The target is a TonB C-terminal domain-containing protein from Flavobacteriaceae.

Target sequence: MIKHVLPKHTINMIRIFISTLFTFSSLFIFSQEIEVVNVSNEVEEVPFAIIEDVPSFPGCEELEKHLQKNCFQNKVLKHVVKNFDAHLANELGLPSGKTRIIVMFSIASDGVVKDIKARGAHERLEREGIRVINELPKMKPGKLKGKPVNVKYTLPITLLVEETTKNDQTKEEVINKN

Starting binder sequence: EEPYYLGLEAQELDNGGPVAFVNFGKLDLRHRERYRRRVEKVARSFRSPKIRELLRREFREALREAERQ

Backbone model:
């Protein structure tokens, strides 16, 4: 009885040891490929409005949780205001008044801004919105239940425009001669 | 730093009229007069009374929204 148990115990200990080494390697490689490639990136984005752990713009990381949404929104808006080329409004001859561009984008699970789309009154304003949002810095990603996720953000950009006096100056100079 | 950014910035154009970004967020009413002075400064950069009034109207609406909270 004891004789066949002793040989099996020795062989089992060696197999367990080798099996542990192989399963450790396989788990490590297998886990990384499956989780990274196939599930997170293709299926789901969480809207910024409902996510509890928001993406963090540089400079917002140390704020209390209840301030972090506002910090993100304000820093994104400041970035747009600093970098959006308002000369486009003049070059396009936009009518005096209010005009709006809506820019939609995702903060990916790696913190990089992706999937930038814009809608507005003019294609050139849309492209400028996309360009400016594409220049956003890498962020700390948003999280759902402790896991990084893609977060969808929608940014309305409202411009108040006055029709250019340079167009008026040019036309007025011609009219005076005519 | 303020918890609410006043999303108001005017840009002077070399060859055209002024343009302003007007994205008031939730205003902190403790800073009402500071915001008002900034709004008036930006309004004066426009030549048109109609455009100045549009900006002032947007600001009044933002103040009313903040007061409802």

Every structure described here, and every gain, loss or lack of change, was estimated by computation rather than measured.

## Trial 1: E1Y and V19F

The double mutation E1Y and V19F ranked far worse than the starting design. Binder E1 had no stable contact, whereas V19, in the second strand, rested against target A86, L159 and V161. The variant could not be placed reliably. A phenyl ring may have crowded the valine's site, but neither mutation was tested alone.

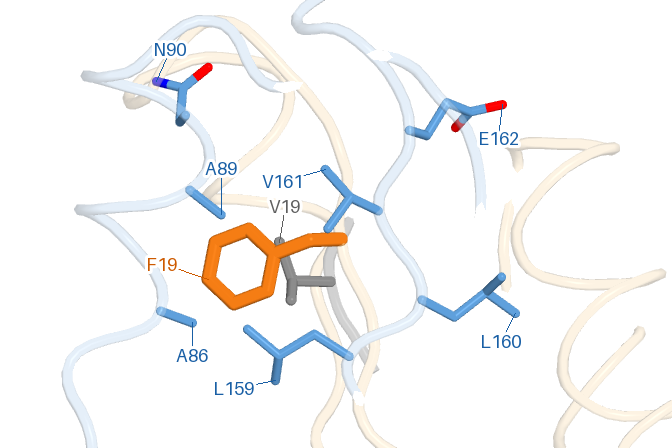
V19F is overlaid on the earlier pose, with the old side chain gray, the new one orange, and target residues including A86, L159 and V161 blue. Dashes in these pictures mark polar contacts in a single prediction; only those that persist from model to model count as bonds in the text.

## Trial 2: V19I and N23R

Combining V19I with N23R put the design far behind the start in the prediction. Binder N23, just past the second strand, had touched target L77 and hydrogen-bonded to the backbone of P156 and T158. Either larger side chain may have fitted poorly, but without a dependable complex the cause stayed unresolved.

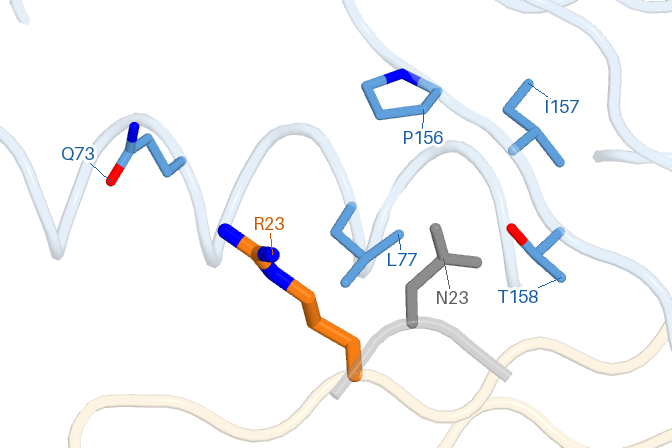
N23R is overlaid on the earlier pose near target L77, P156 and T158.

## Trial 3: N15D and E58A

With N15D and E58A, the binder was predicted to bind much more weakly. Its loop residue N15 had hydrogen-bonded to target N90, and E58, in its second helix, had formed a salt bridge with target K98. The new placement was uncertain. Aspartate lacks the amide donor and alanine the charge, so either loss could have mattered.

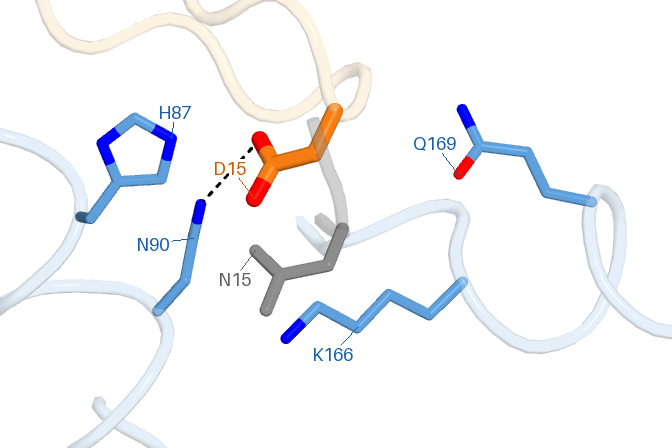
N15D is shown with target H87 and N90.

## Trial 4: F21W

F21W was predicted to be severely damaging. Binder F21, in the second strand, had nestled among target V81, F84, I157 and L159, while the variant found no convincing position. This hydrophobic pocket probably could not accommodate the larger indole ring.

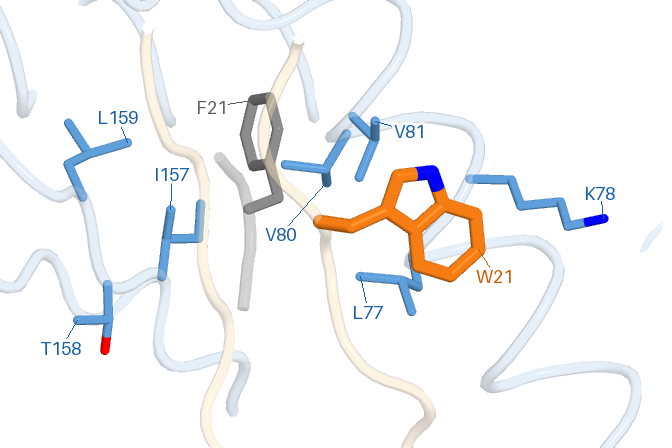
F21W is shown among target V81, I157 and L159.

## Trial 5: P18R and A20Y

The pair P18R and A20Y ranked better and became the current lead. Both second-strand positions kept their backbone hydrogen bonds, 18 to target E162 and 20 to target L160. Arginine added a salt bridge with E162, whereas tyrosine added no contact of its own. Elsewhere, binder Q11 gained a hydrogen bond to the backbone of target F84. This trial alone could not divide the credit.

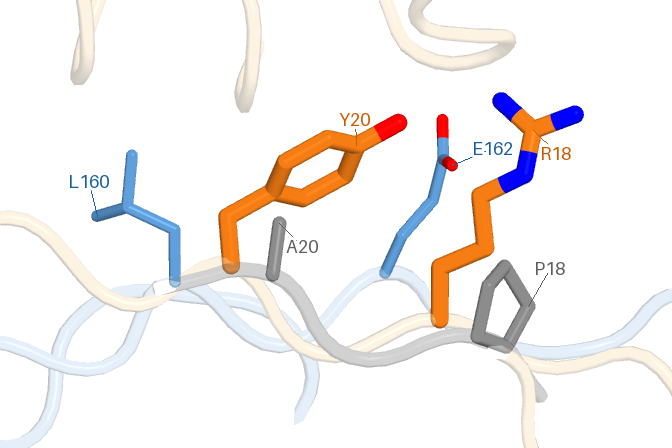
P18R and A20Y are shown beside target L160 and E162.

## Trial 6: Q11E

Q11E came out behind the current lead in the prediction. Binder Q11, in the first strand, had hydrogen-bonded to the backbone of target V81 and F84. Glutamate kept only the contact with target A86, probably because a carboxylate cannot donate hydrogen bonds to backbone carbonyls.

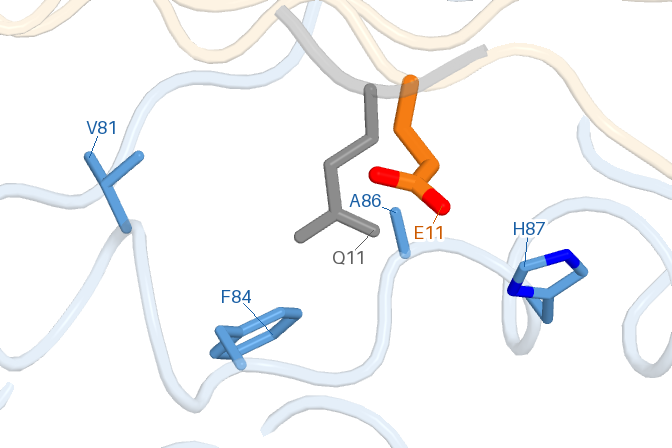
Q11E is shown with target V81, F84 and A86.

## Trial 7: N23L

The N23L variant was predicted to bind more tightly and took over as the current lead. Leucine gave up a hydrogen bond to the backbone of target P156, kept the contact with L77, and reached V80 and I157. Filling this hydrophobic patch apparently outweighed the polar losses, which included both hydrogen bonds from binder Q11.

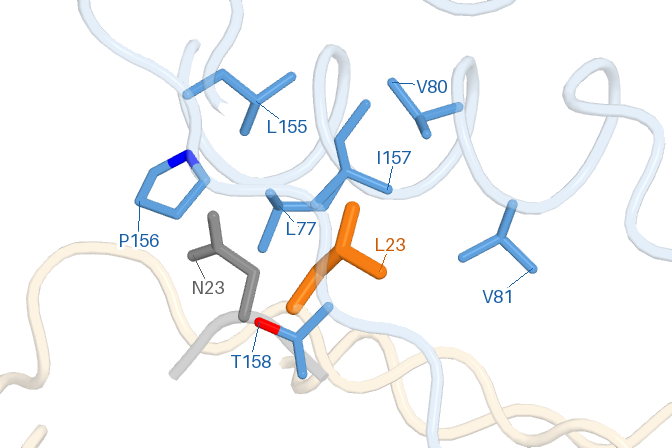
N23L is shown among target L77, V80, P156 and I157.

## Trial 8: E2S and E58Q

Together, E2S and E58Q ranked far worse than the current lead. Near the binder's N terminus, position 2 lost its backbone hydrogen bond to target N74. Binder E58 had formed salt bridges with target K98 and R100, whereas glutamine only grazed K98 and T158. The lost charge was a plausible cause, though it was not isolated.

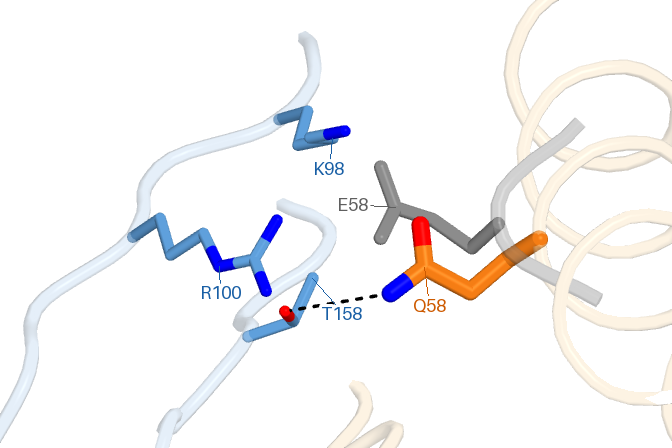
E58Q is shown with target K98, R100 and T158.

## Trial 9: V19K

V19K fell far behind in the prediction. Lysine lost valine's contacts with target A86 and L159 and merely brushed L160 and V161. The binder shifted, and its N15 lost the hydrogen bond to target N90. A long, charged side chain seemed ill suited to this nonpolar site.

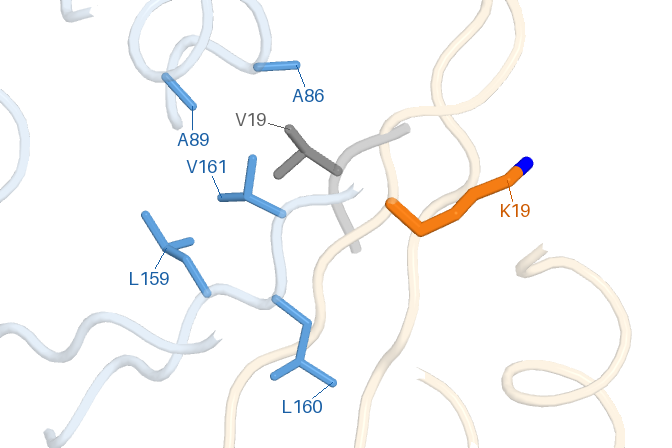
V19K is shown near target A86, L159, L160 and V161.

## Trial 10: R18H

The binder carrying R18H was predicted to bind much more weakly. Its backbone pairing with target E162 survived, and arginine's earlier salt bridge was already absent from the current lead. Only a contact between binder R47 and target E162 disappeared, so the contacts did not explain the size of the drop.

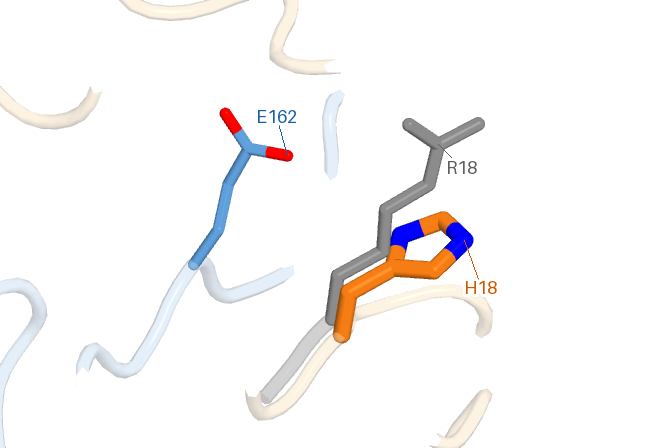
R18H is shown beside target E162.

## Trial 11: Q11N

Q11N was predicted to be tolerated, with about the same ranking, and was not kept. Both amides lay against target A86. Binder Q11 had already lost its hydrogen bonds to the target backbone, so shortening it probably cost little.

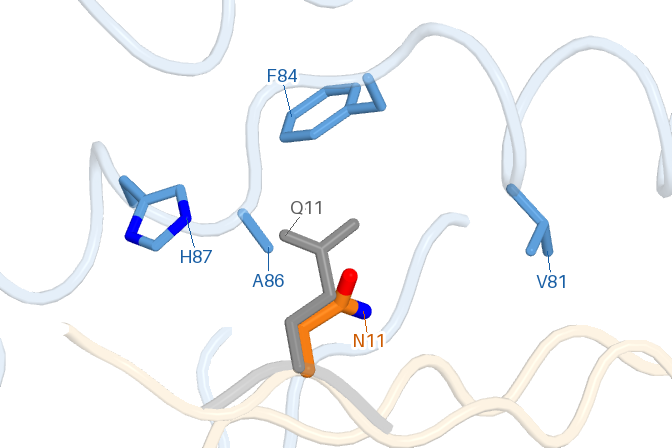
Q11N is shown with target V81, F84 and A86.

## Trial 12: Y5L and D14T

Making Y5L and D14T together was predicted to be highly damaging. Binder Y5, in the N-terminal loop, had lain along target helix residues N74, L77 and K78, while leucine met N70 and Q73 instead. Binder loop position 14 only skimmed target H87 with either residue. That pointed to the lost aromatic ring, without proving it responsible.

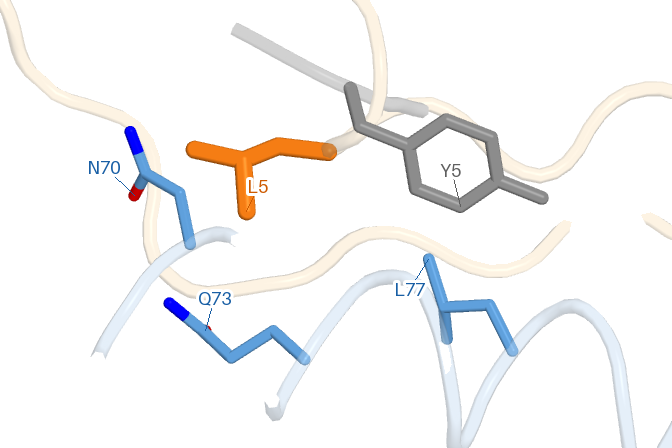
Y5L is shown near target N70, Q73 and L77, with the old binder overlaid on the new pose.

## Trial 13: I51K

I51K ranked far worse. Binder I51, in the second helix, had leaned against target L160 and E162, and the lysine variant yielded no trustworthy complex. Despite the nearby glutamate, the site seemed to need nonpolar surface more than positive charge.

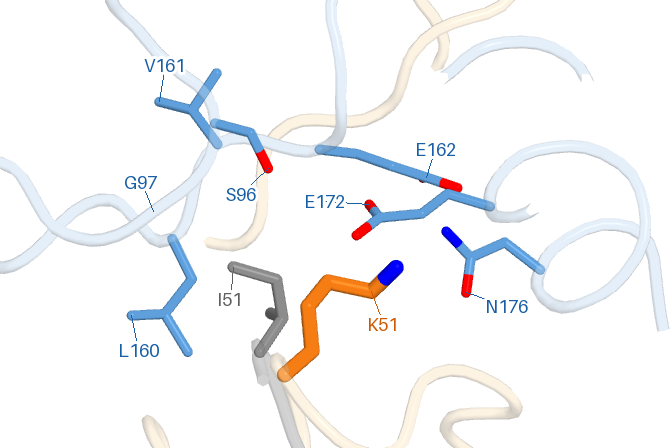
I51K is shown with target G97, L160 and E162.

## Trial 14: I51Y

I51Y came out about level in the prediction and was not adopted. Tyrosine lay against target V161 and E162 and hydrogen-bonded to the backbone of G97 and V161. Losses may have offset those gains: binder S48 gave up its backbone hydrogen bond to target E162, and binder L54 its contact with target G97.

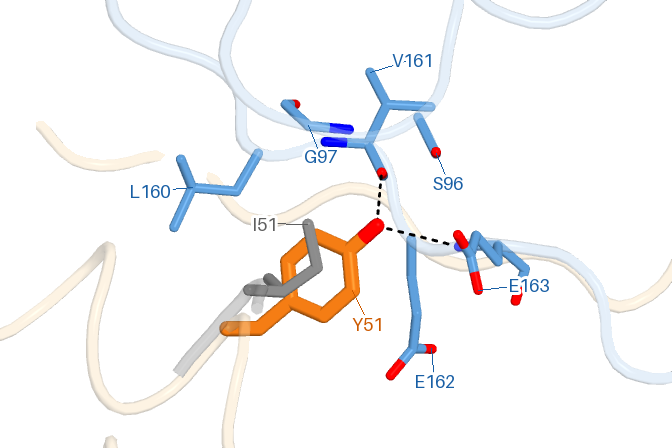
I51Y is shown with target G97, V161 and E162.

## Trial 15: Y20A

Y20A, which restored the starting residue, came out ahead in the prediction and became the current lead. The backbone pairing with target L160 held. Binder L13 and L23 gained contacts with target A86 and L155, respectively, while binder Q11, V19 and F21 lost some packing. Tyrosine may have hindered the overall fit, suggesting that P18R had supplied the gain in trial 5.

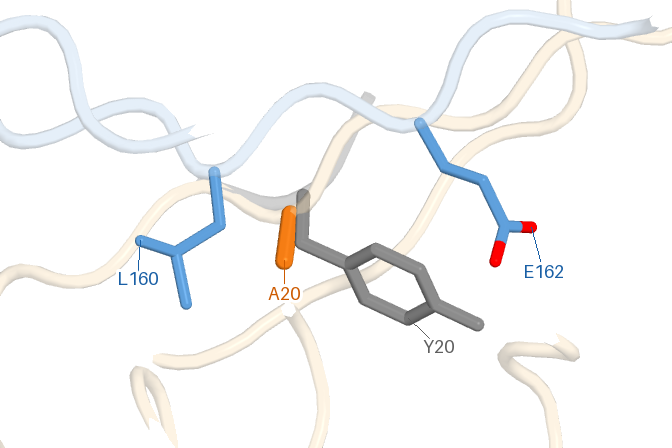
Y20A is shown beside target L160 and E162.

## Trial 16: A20L

A20L ranked about the same, so alanine stayed. Leucine kept the backbone pairing and added a side-chain contact with target L160, but binder L55 lost its own contact there. One hydrophobic contact may simply have replaced another.

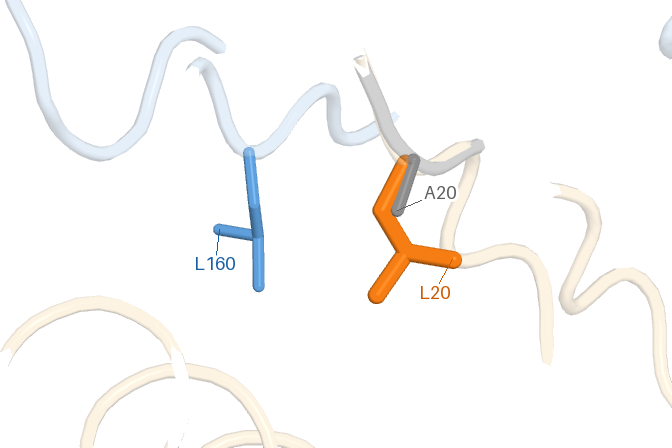
A20L is shown beside target L160.

## Trial 17: F46Y

With F46Y, the design was predicted to bind more weakly than the current lead. This binder loop residue still touched target E162 and gained a hydrogen bond to the backbone of L160. Nearby, binder R47 gained contacts while S48, K50 and I51 lost some. Accommodating the hydroxyl may have unsettled the loop and adjoining helix.

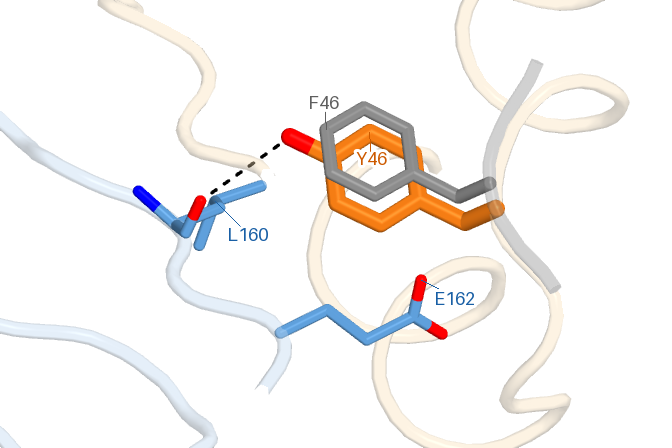
F46Y is shown with target L160 and E162.

## The resulting design and the target's preferences

The best design came from trial 15. It differed from the start only by P18R and N23L, ranked far better, and had a confidently predicted interface.

Final binder sequence: EEPYYLGLEAQELDNGGRVAFVLFGKLDLRHRERYRRRVEKVARSFRSPKIRELLRREFREALREAERQ

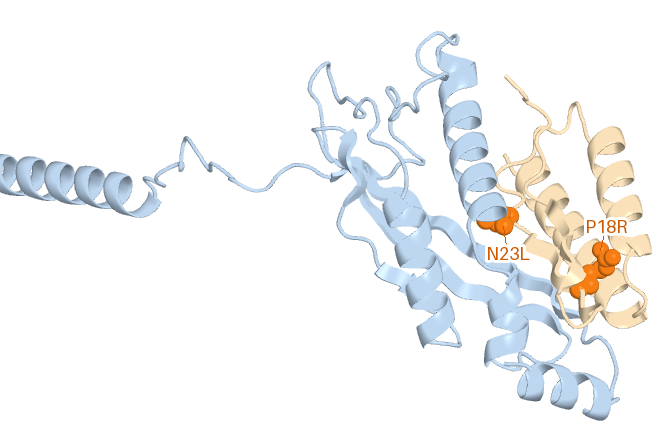
The final complex is shown with the target pale blue, the binder pale orange, and the side chains changed by P18R and N23L as orange spheres.

The predictions favored a binder strand whose positions 18, 20 and 22 paired through the backbone with target E162, L160 and T158. Arginine was strongly preferred to histidine at 18, and alanine or leucine suited 20. The target's hydrophobic surface favored valine at binder position 19 and phenylalanine at 21, both against target L159, and leucine at 23, against target L77, V80, L155 and I157.

Around that strand, the predictions favored phenylalanine at binder position 46 and isoleucine or tyrosine at 51, with binder L54 and L55 covering target L160. A neutral amide served at binder position 11. Binder Y5 on the target helix, N15 by target N90 and E58 by target K98 also looked worth keeping, though that evidence came only from double mutations.

The predictions argued against lysine at binder positions 19 and 51, tryptophan at 21, glutamate at 11, and tyrosine at 20 and 46. Larger hydrophobic residues at 19 were also suspect, but were never tested alone.